Mutating a nanobody against a WGR domain-containing protein from Asticcacaulis

Target sequence: MLTSPPLFTGEVDASLAKQTEGARMWYRVMLKGENFVMKLSGKQTVHGFYTTRYVEATSEDDAEMKAVELIREDNYLRERVRNPKSDPPMIYLEEIEVLSSHSGEAGSGYSFYSDDD

Starting nanobody, numbered sequentially along the chain: QVQLVESGGGLVQAGGSLRLSCAASGRTSSIKIYGWFRQAPGKEREFVAAIYGRGGKTYYADSVKGRFTISRDNAKNTVYLQMNSLKPEDTAVYYCAANEYLRFWIGSESDYDYWGQGTQVTVSS

In silico complex, binder last:
């Protein structure tokens, strides 16, 4: 049994029940990374990126969570991120779209940019 | 703004159980992740557990896995930490934390912007 978060005291924003009965749909999720300190070509600099993932999920919140988990589990990033713990790298949801069909492709790769861009 | 208030701390004998609560108020609909941290005297604040904003996915520090359970009551806007099989080394001030963004990491205090004032848990041998 899992419950969705309703709001505490005085909050007007209505609590939304998690759509656990929702159909599984494919979602295209575009994430933006910011403040990723990465050592590339012998130089450690701050990078950003955009990345798109396709996930099967039961809601937009579920899809975002799954897409972020794919990024967290990505060995390419895990091996190259050098941020101090006091200055963590950030991930933002940029776009999300439910798809009427999908070929099973999960998406991959990153479009990196740096301060010099 | 988000405010977090912990409760449920206290004194308990080793092997016992305790349930901590974290009541969230304010703009709680924007919270993407909640966490529990703890700090024992003379030690750095350490990660205990985390749960994604609408529930489901959970994370645990290795030292508490299998003994502690994080959960969320969406109706009450409250996050819980059920602590079973408590040991003296679990003695600490426990802090509730929250963040409006998902970060690449979840296990450092810098990954969270909002914090409660803490609740003391003391496990006697």
């Amino acid at each position: 049994m899992l419950t969705s978060p309703p709001l505490f005291t005085g909050e007007v924003d209505a609590s939304l029940a998690k759509q656990t009965e929702g159909a599984r749909m494919w979602y295209r999720v575009m994430l933006k990374g910011e403040n990723f300190v990465m050592k590339l070509s012998g130089k450690q600099t701050v990078h950003g990126f955009y990345t798109t993932r396709y996930v099967e999920a039961t809601s937009e919140d579920d899809a975002e969570m799954k897409a972020v988990e794919l990024i967290r589990e990505d060995n390419y990033l895990r091996e190259r991120v050098r941020n101090p713990k006091s200055d963590p790298p950030m991930i933002y949801l940029e776009e999300i779209e439910v798809l009427s069909s999908h070929s099973g492709e999960a998406g991959s790769g990153y479009s990196f940019y740096s301060d010099d861009d | 703004q988000v405010q977090l208030v912990e409760s449920g701390g206290g004194l308990v004998q080793a092997g016992g159980s305790l349930r901590l609560s974290c009541a969230a108020s304010g703009r709680t609909s924007s919270i993407k992740i909640y966490g529990w941290f703890r700090q024992a005297p003379g030690k750095e604040r350490e990660f205990v557990a985390a749960i994604y904003g609408r529930g489901g996915k959970t994370y645990y520090a290795d030292s508490v896995k299998g003994r502690f359970t994080i959960s969320r009551d969406n109706a009450k806007n409250t996050v819980y930490l059920q602590m079973n099989s408590l040991k003296p080394e679990d003695t600490a001030v426990y802090y509730c934390a929250a963040n409006e963004y998902l970060r690449f990491w979840i296990g450092s205090e810098s990954d969270y912007d909002y914090w409660g004032q803490g609740t003391q848990v003391t496990v006697s041998s």

All structures and binding outcomes here were predicted by computation, and none was measured in an experiment.

The first candidate carried p.Arg103Met in CDR3, and its predicted affinity was far lower than that of the starting design. The nanobody's Arg103 had lain against target Met90 and made a backbone hydrogen bond with target Arg72. With methionine, both interactions disappeared, leaving only a glancing contact with Arg72, and the nanobody shifted. The arginine may have helped seat the loop. The starting design remained the running best.

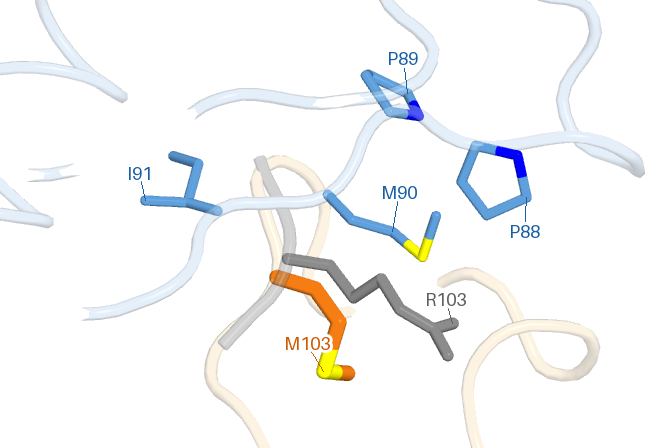
Close-up of p.Arg103Met near target Pro88, Pro89, Met90 and Ile91, with the old side chain gray, the new one orange and target residues blue. The close-ups each come from a single predicted structure, whose polar contacts are dashed; the discussion ignores those that don't recur across predictions.

Next came p.Tyr52Asp/p.Leu102Phe/p.Ile106Phe, which outperformed the starting design in silico. In CDR2, Tyr52 had hydrogen-bonded to target Glu69 and Arg72. Aspartate formed a salt bridge with Arg72 but sat near the like charge of Glu69. In CDR3, Phe102 covered target Glu64 and Val68, as leucine had, and added a backbone-to-backbone hydrogen bond with target Ile91 in a shifted pose. Phe106, like the isoleucine before it, only grazed target Arg72. This comparison could not apportion the credit, and all three mutations were carried forward as the running best.

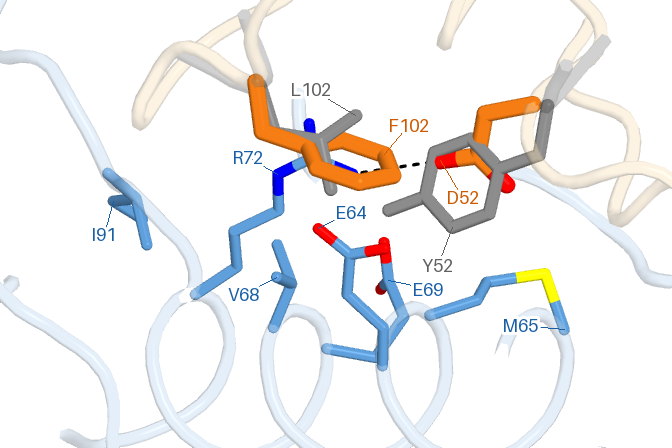
The p.Leu102Phe and p.Tyr52Asp sites near target Glu64, Val68, Glu69, Arg72 and Ile91, with the old binder laid onto the new pose.

With p.Phe104Ser/p.Ser108Gly/p.Ser110Asp, all in CDR3, predicted affinity fell sharply. Phe104 had filled a largely hydrophobic pocket formed by target Phe36, Ile71, Arg72, Leu77, Arg78, Val81, Pro89 and Ile91. Serine reached only Arg72 and Met90, and the nanobody adopted a different pose. Gly108 had no consistent contact, and Asp110 gave up target Ser86 for a faint touch on Lys85. Emptying the pocket was the likeliest cause, though it was not isolated, and the candidate was dropped.

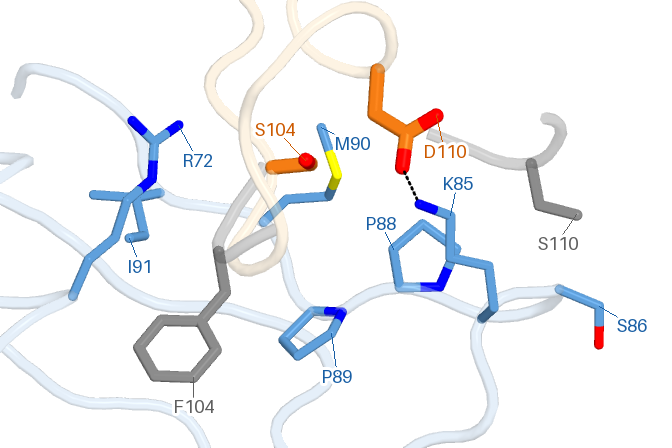
The p.Phe104Ser and p.Ser110Asp sites with target Arg72, Lys85, Ser86, Pro89 and Met90.

The reversion p.Phe102Leu underperformed the running best in silico. Leucine kept the packing against target Glu64 and Val68 and the backbone bond to Ile91, and it also reached Met65, so the contacts did not explain the loss. A broad aromatic ring may simply have covered this face of the target helix better. Phe102 was retained.

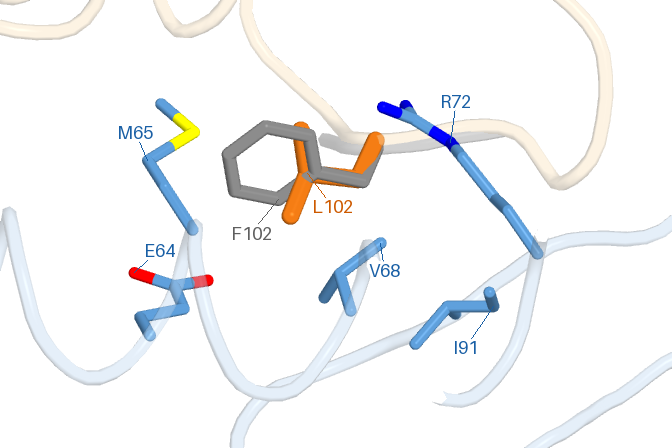
Close-up of p.Phe102Leu beside target Glu64, Met65, Val68, Arg72 and Ile91.

Predicted affinity was lower for p.Phe104Ile. Isoleucine still met target Phe36, Ile71, Arg72, Pro89 and Ile91, but it no longer reached Leu77, Arg78 or Val81. The pose shifted, and the backbone bonds from nanobody positions 104 and 102 to target Pro89 and Ile91 were lost. A new salt bridge between nanobody Lys32 and target Asp61 did not compensate. The pocket appeared to need the reach of a ring as well as hydrophobicity, and Phe104 stayed.

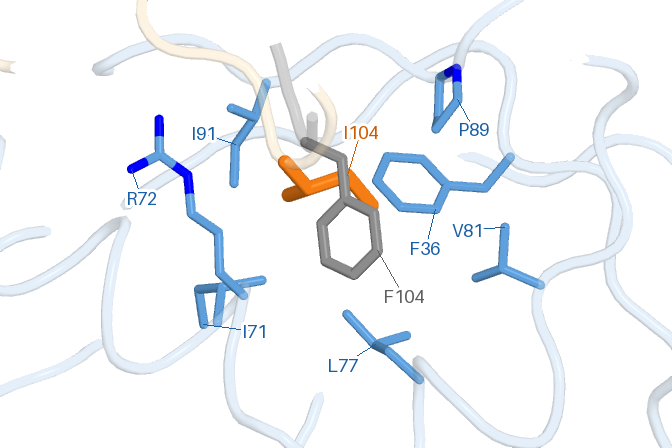
Close-up of p.Phe104Ile among target Phe36, Ile71, Leu77, Val81, Pro89 and Ile91.

The candidate with p.Phe102Asp was far inferior by the score and was discarded. No reliable binding pose emerged, so its contacts could not be read. In the earlier pose, the mutation would have taken a ring off target Val68 and put a negative charge near target Glu64, both plausibly unfavorable.

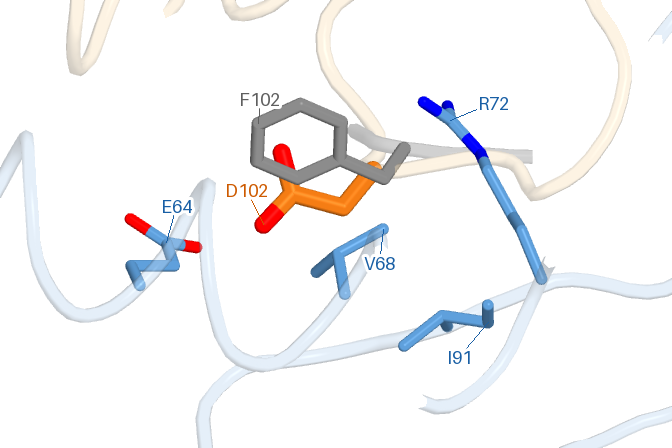
The p.Phe102Asp variant laid onto the earlier design's pose, near target Glu64, Val68, Arg72 and Ile91.

For p.Gly56Asn/p.Phe104His/p.Asp111Glu, predicted affinity fell steeply, and the nanobody could not be placed with confidence. Gly56 in CDR2 had made no lasting contact, and Asp111 in CDR3 had only brushed target Pro88. Suspicion therefore rested on His104, whose smaller, polar ring would be a poor match for the hydrophobic pocket, although it was not tested alone. None of these mutations was kept.

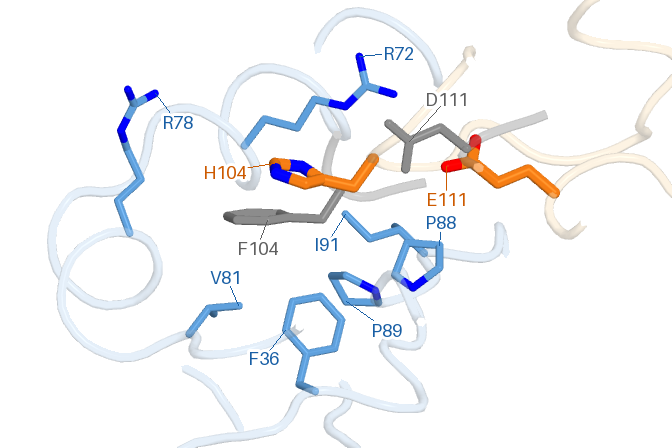
The p.Phe104His and p.Asp111Glu sites with target Phe36, Arg72, Val81, Pro88 and Pro89.

With p.Phe102Trp, predicted affinity rose. Tryptophan preserved the phenylalanine's packing on target Glu64 and Val68 and its backbone bond to Ile91. It added packing against Met65 and Ile91 and a hydrogen bond to Glu64. The indole offers a wide nonpolar face and an NH donor, a combination that seemed to suit a hydrophobic patch bordered by a carboxylate. This candidate became the running best.

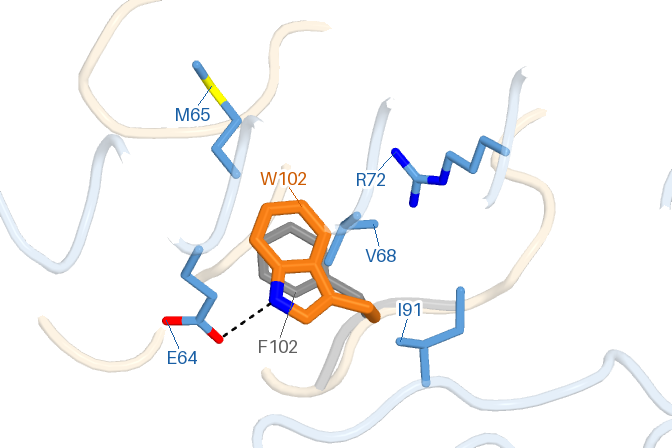
Close-up of p.Phe102Trp beside target Glu64, Met65, Val68, Arg72 and Ile91.

The combination p.Trp102Glu/p.Trp105Thr/p.Ser110Leu underperformed by a wide margin in silico. Glu102 formed a salt bridge with target Arg72 but lost Met65, Ile91 and the hydrogen bond to Glu64. Trp105 had spread over target Val81, Asn83, Pro88 and Pro89, whereas threonine met only Pro89. Leu110 kept target Pro88 but not Ser86. The pose shifted, and nanobody Tyr101 came away from target Met90 and Tyr92. Removing both large rings probably cost more than the salt bridge returned, and the candidate was set aside.

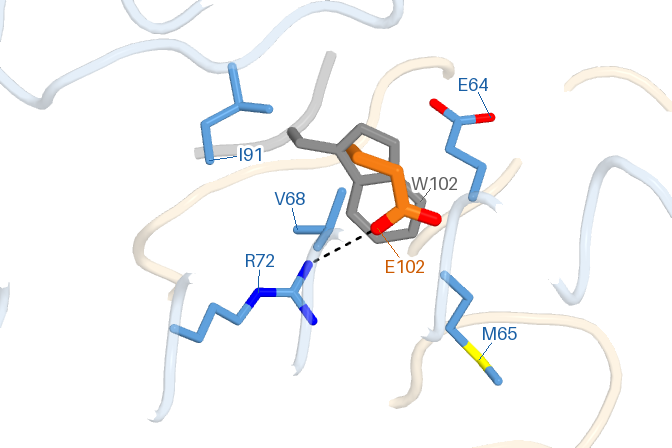
Close-up of p.Trp102Glu near target Glu64, Met65, Val68, Arg72 and Ile91.

In CDR2, p.Gly53Asp gave a lower predicted affinity and was not carried forward. Neither residue made a steady contact with the target, so the contacts offered no explanation. The loop may have needed glycine's flexibility, or added negative charge may have been unwelcome on approach to the acidic target helix.

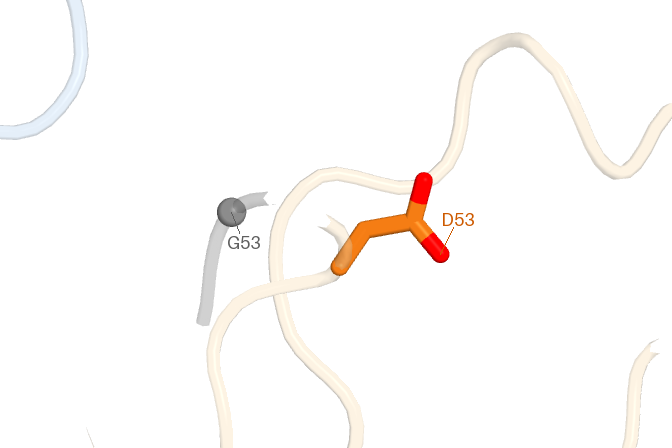
The p.Gly53Asp site with the old binder laid onto the new pose and no target residue close enough to be drawn.

The candidate bearing p.Tyr101Glu/p.Trp102Arg/p.Phe104Glu was greatly inferior by the score and yielded no dependable pose. Tyr101 had rested on target Met90 and Tyr92, Trp102 on the patch around target Val68, and Phe104 in the pocket. Charged side chains are costly to strip of water and probably could not replace these rings, though their separate effects were unknown. The running best was unchanged.

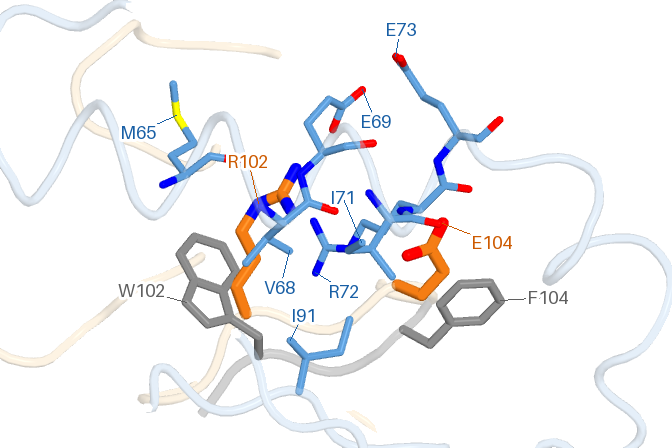
The p.Phe104Glu and p.Trp102Arg sites laid onto the earlier design's pose, near target Met65, Val68, Ile71, Arg72 and Ile91.

Predicted affinity was much lower with p.Trp102Gly, which gave no trustworthy model of the complex. Glycine had no side chain to cover target Met65, Val68 and Ile91 or to donate a hydrogen bond to Glu64, and it may also have loosened CDR3. That a single mutation did this suggested that position 102 was an anchor. Trp102 was kept.

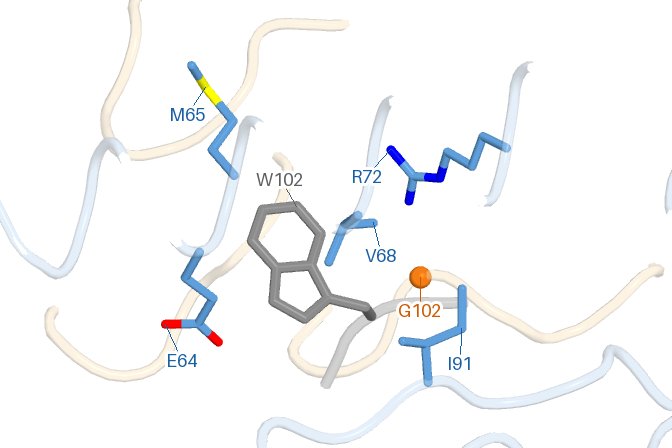
The p.Trp102Gly variant laid onto the earlier design's pose, near target Glu64, Met65, Val68 and Ile91.

The CDR2 mutation p.Asp52Val produced a higher predicted affinity. In the running best, Asp52 had packed against target Met65, and its earlier salt bridge with Arg72 was no longer evident. Valine made only light contact with Met65, Glu69 and Arg72, while nanobody Trp105 gained target Lys85 and Phe106 settled against target Arg72. The benefit may have come from removing a negative charge near Glu69, since valine itself contributed little contact. Val52 was carried into the new running best.

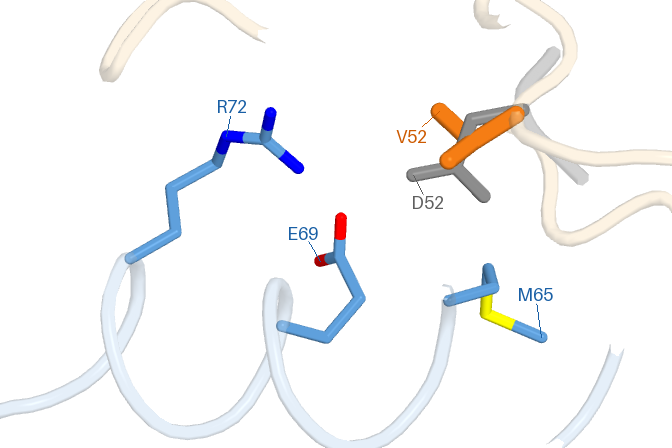
Close-up of p.Asp52Val near target Met65, Glu69 and Arg72.

On that background, p.Trp102Leu underperformed badly in silico. Leucine still lay against target Glu64 and Val68, but it lost the hydrogen bond to Glu64, the packing on Met65 and all contact with Ile91. Farther along the loop, nanobody Phe104 lost its backbone bond to target Pro89. This fitted a preference for large aromatics at position 102, and tryptophan stayed.

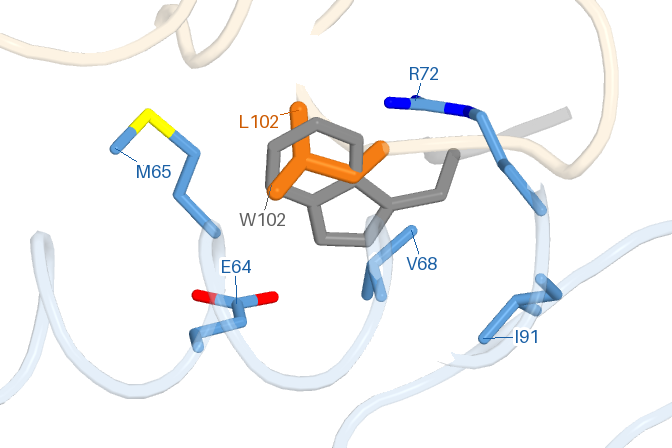
Close-up of p.Trp102Leu beside target Glu64, Met65, Val68, Arg72 and Ile91.

With p.Tyr59Asn/p.Tyr101Arg/p.Ser110Phe, predicted affinity was essentially unchanged. In CDR2, Asn59 traded the tyrosine's hydrogen bond to target Glu69 for one to the backbone of target Leu7, with packing on Leu7 and Phe8. Arg101 lay on target Met90 instead of Tyr92, and Phe110 met target Lys85 and Ser86 instead of Ser86 and Pro88. The pose shifted, and nanobody Lys57 lost its salt bridge to target Glu73. Gains and losses may have cancelled, and the running best stood.

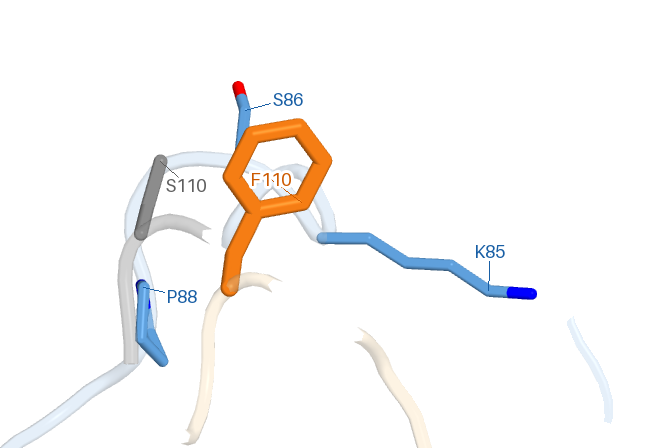
Close-up of p.Ser110Phe next to target Lys85, Ser86 and Pro88.

Predicted affinity fell a long way with p.Arg103Trp, and the mutation was not kept. Tryptophan reproduced the arginine's backbone bond to target Arg72 and its packing on Pro88 and Met90. Elsewhere, nanobody Trp105 and Ser110 lost target Lys85 and Ser86, respectively, while Lys57 gained a salt bridge to target Glu69. These modest changes did not explain so large a drop. Because methionine had also fared poorly, arginine's charge or polar tip may have mattered on this acidic target.

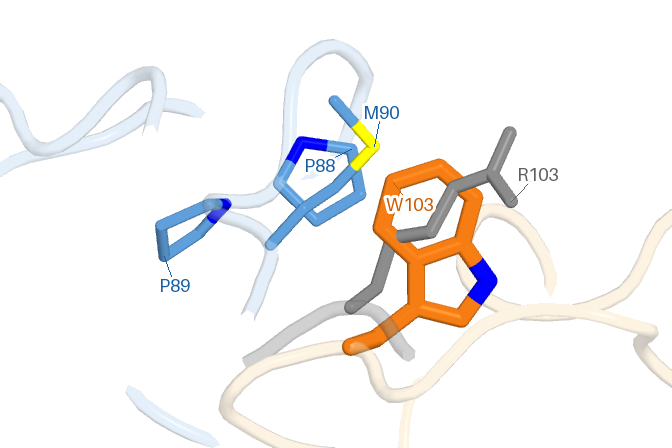
Close-up of p.Arg103Trp against target Pro88, Pro89 and Met90.

The best design overall carried p.Tyr52Val/p.Leu102Trp/p.Ile106Phe relative to the start. Its predicted affinity was far higher, and its interface was modelled with confidence.

Final sequence: QVQLVESGGGLVQAGGSLRLSCAASGRTSSIKIYGWFRQAPGKEREFVAAIVGRGGKTYYADSVKGRFTISRDNAKNTVYLQMNSLKPEDTAVYYCAANEYWRFWFGSESDYDYWGQGTQVTVSS

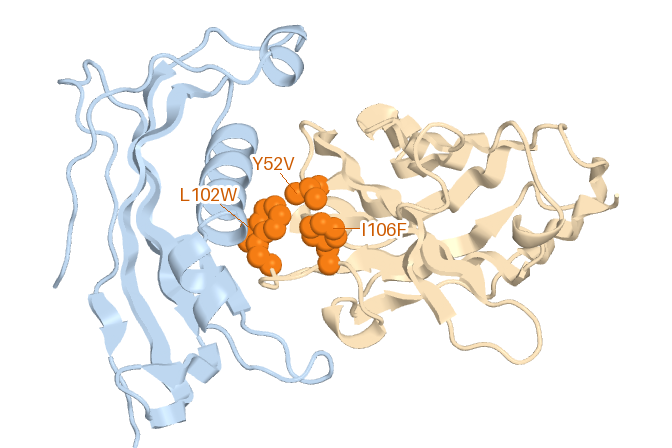
The whole final complex, with the target pale blue, the binder pale orange and the side chains that differ from the start as orange spheres.

Overall, the predictions favored an aromatic CDR3 with backbone hydrogen bonds to target Arg72, Pro89 and Ile91. Nanobody position 102 did best with tryptophan, which covered target Met65, Val68 and Ile91 and bonded to Glu64, followed by phenylalanine and then leucine. Position 104 favored phenylalanine, long enough to reach target Leu77, Arg78 and Val81 as well as Phe36. Position 103 favored arginine over both hydrophobic replacements. Trp105 covered the target loop around Pro88 and Phe106 lay on target Arg72, but neither was tested alone.

Around this core, nanobody Lys32, Lys57 and Tyr59 paired with target Glu64, Glu73 and Glu69, respectively. The predictions preferred neutral valine to aspartate at nanobody position 52 and glycine to aspartate at 53, while positions 59, 101 and 110 tolerated one joint replacement. They argued against acidic side chains facing the acidic target helix, and above all against small or charged residues in place of the rings at 102 and 104.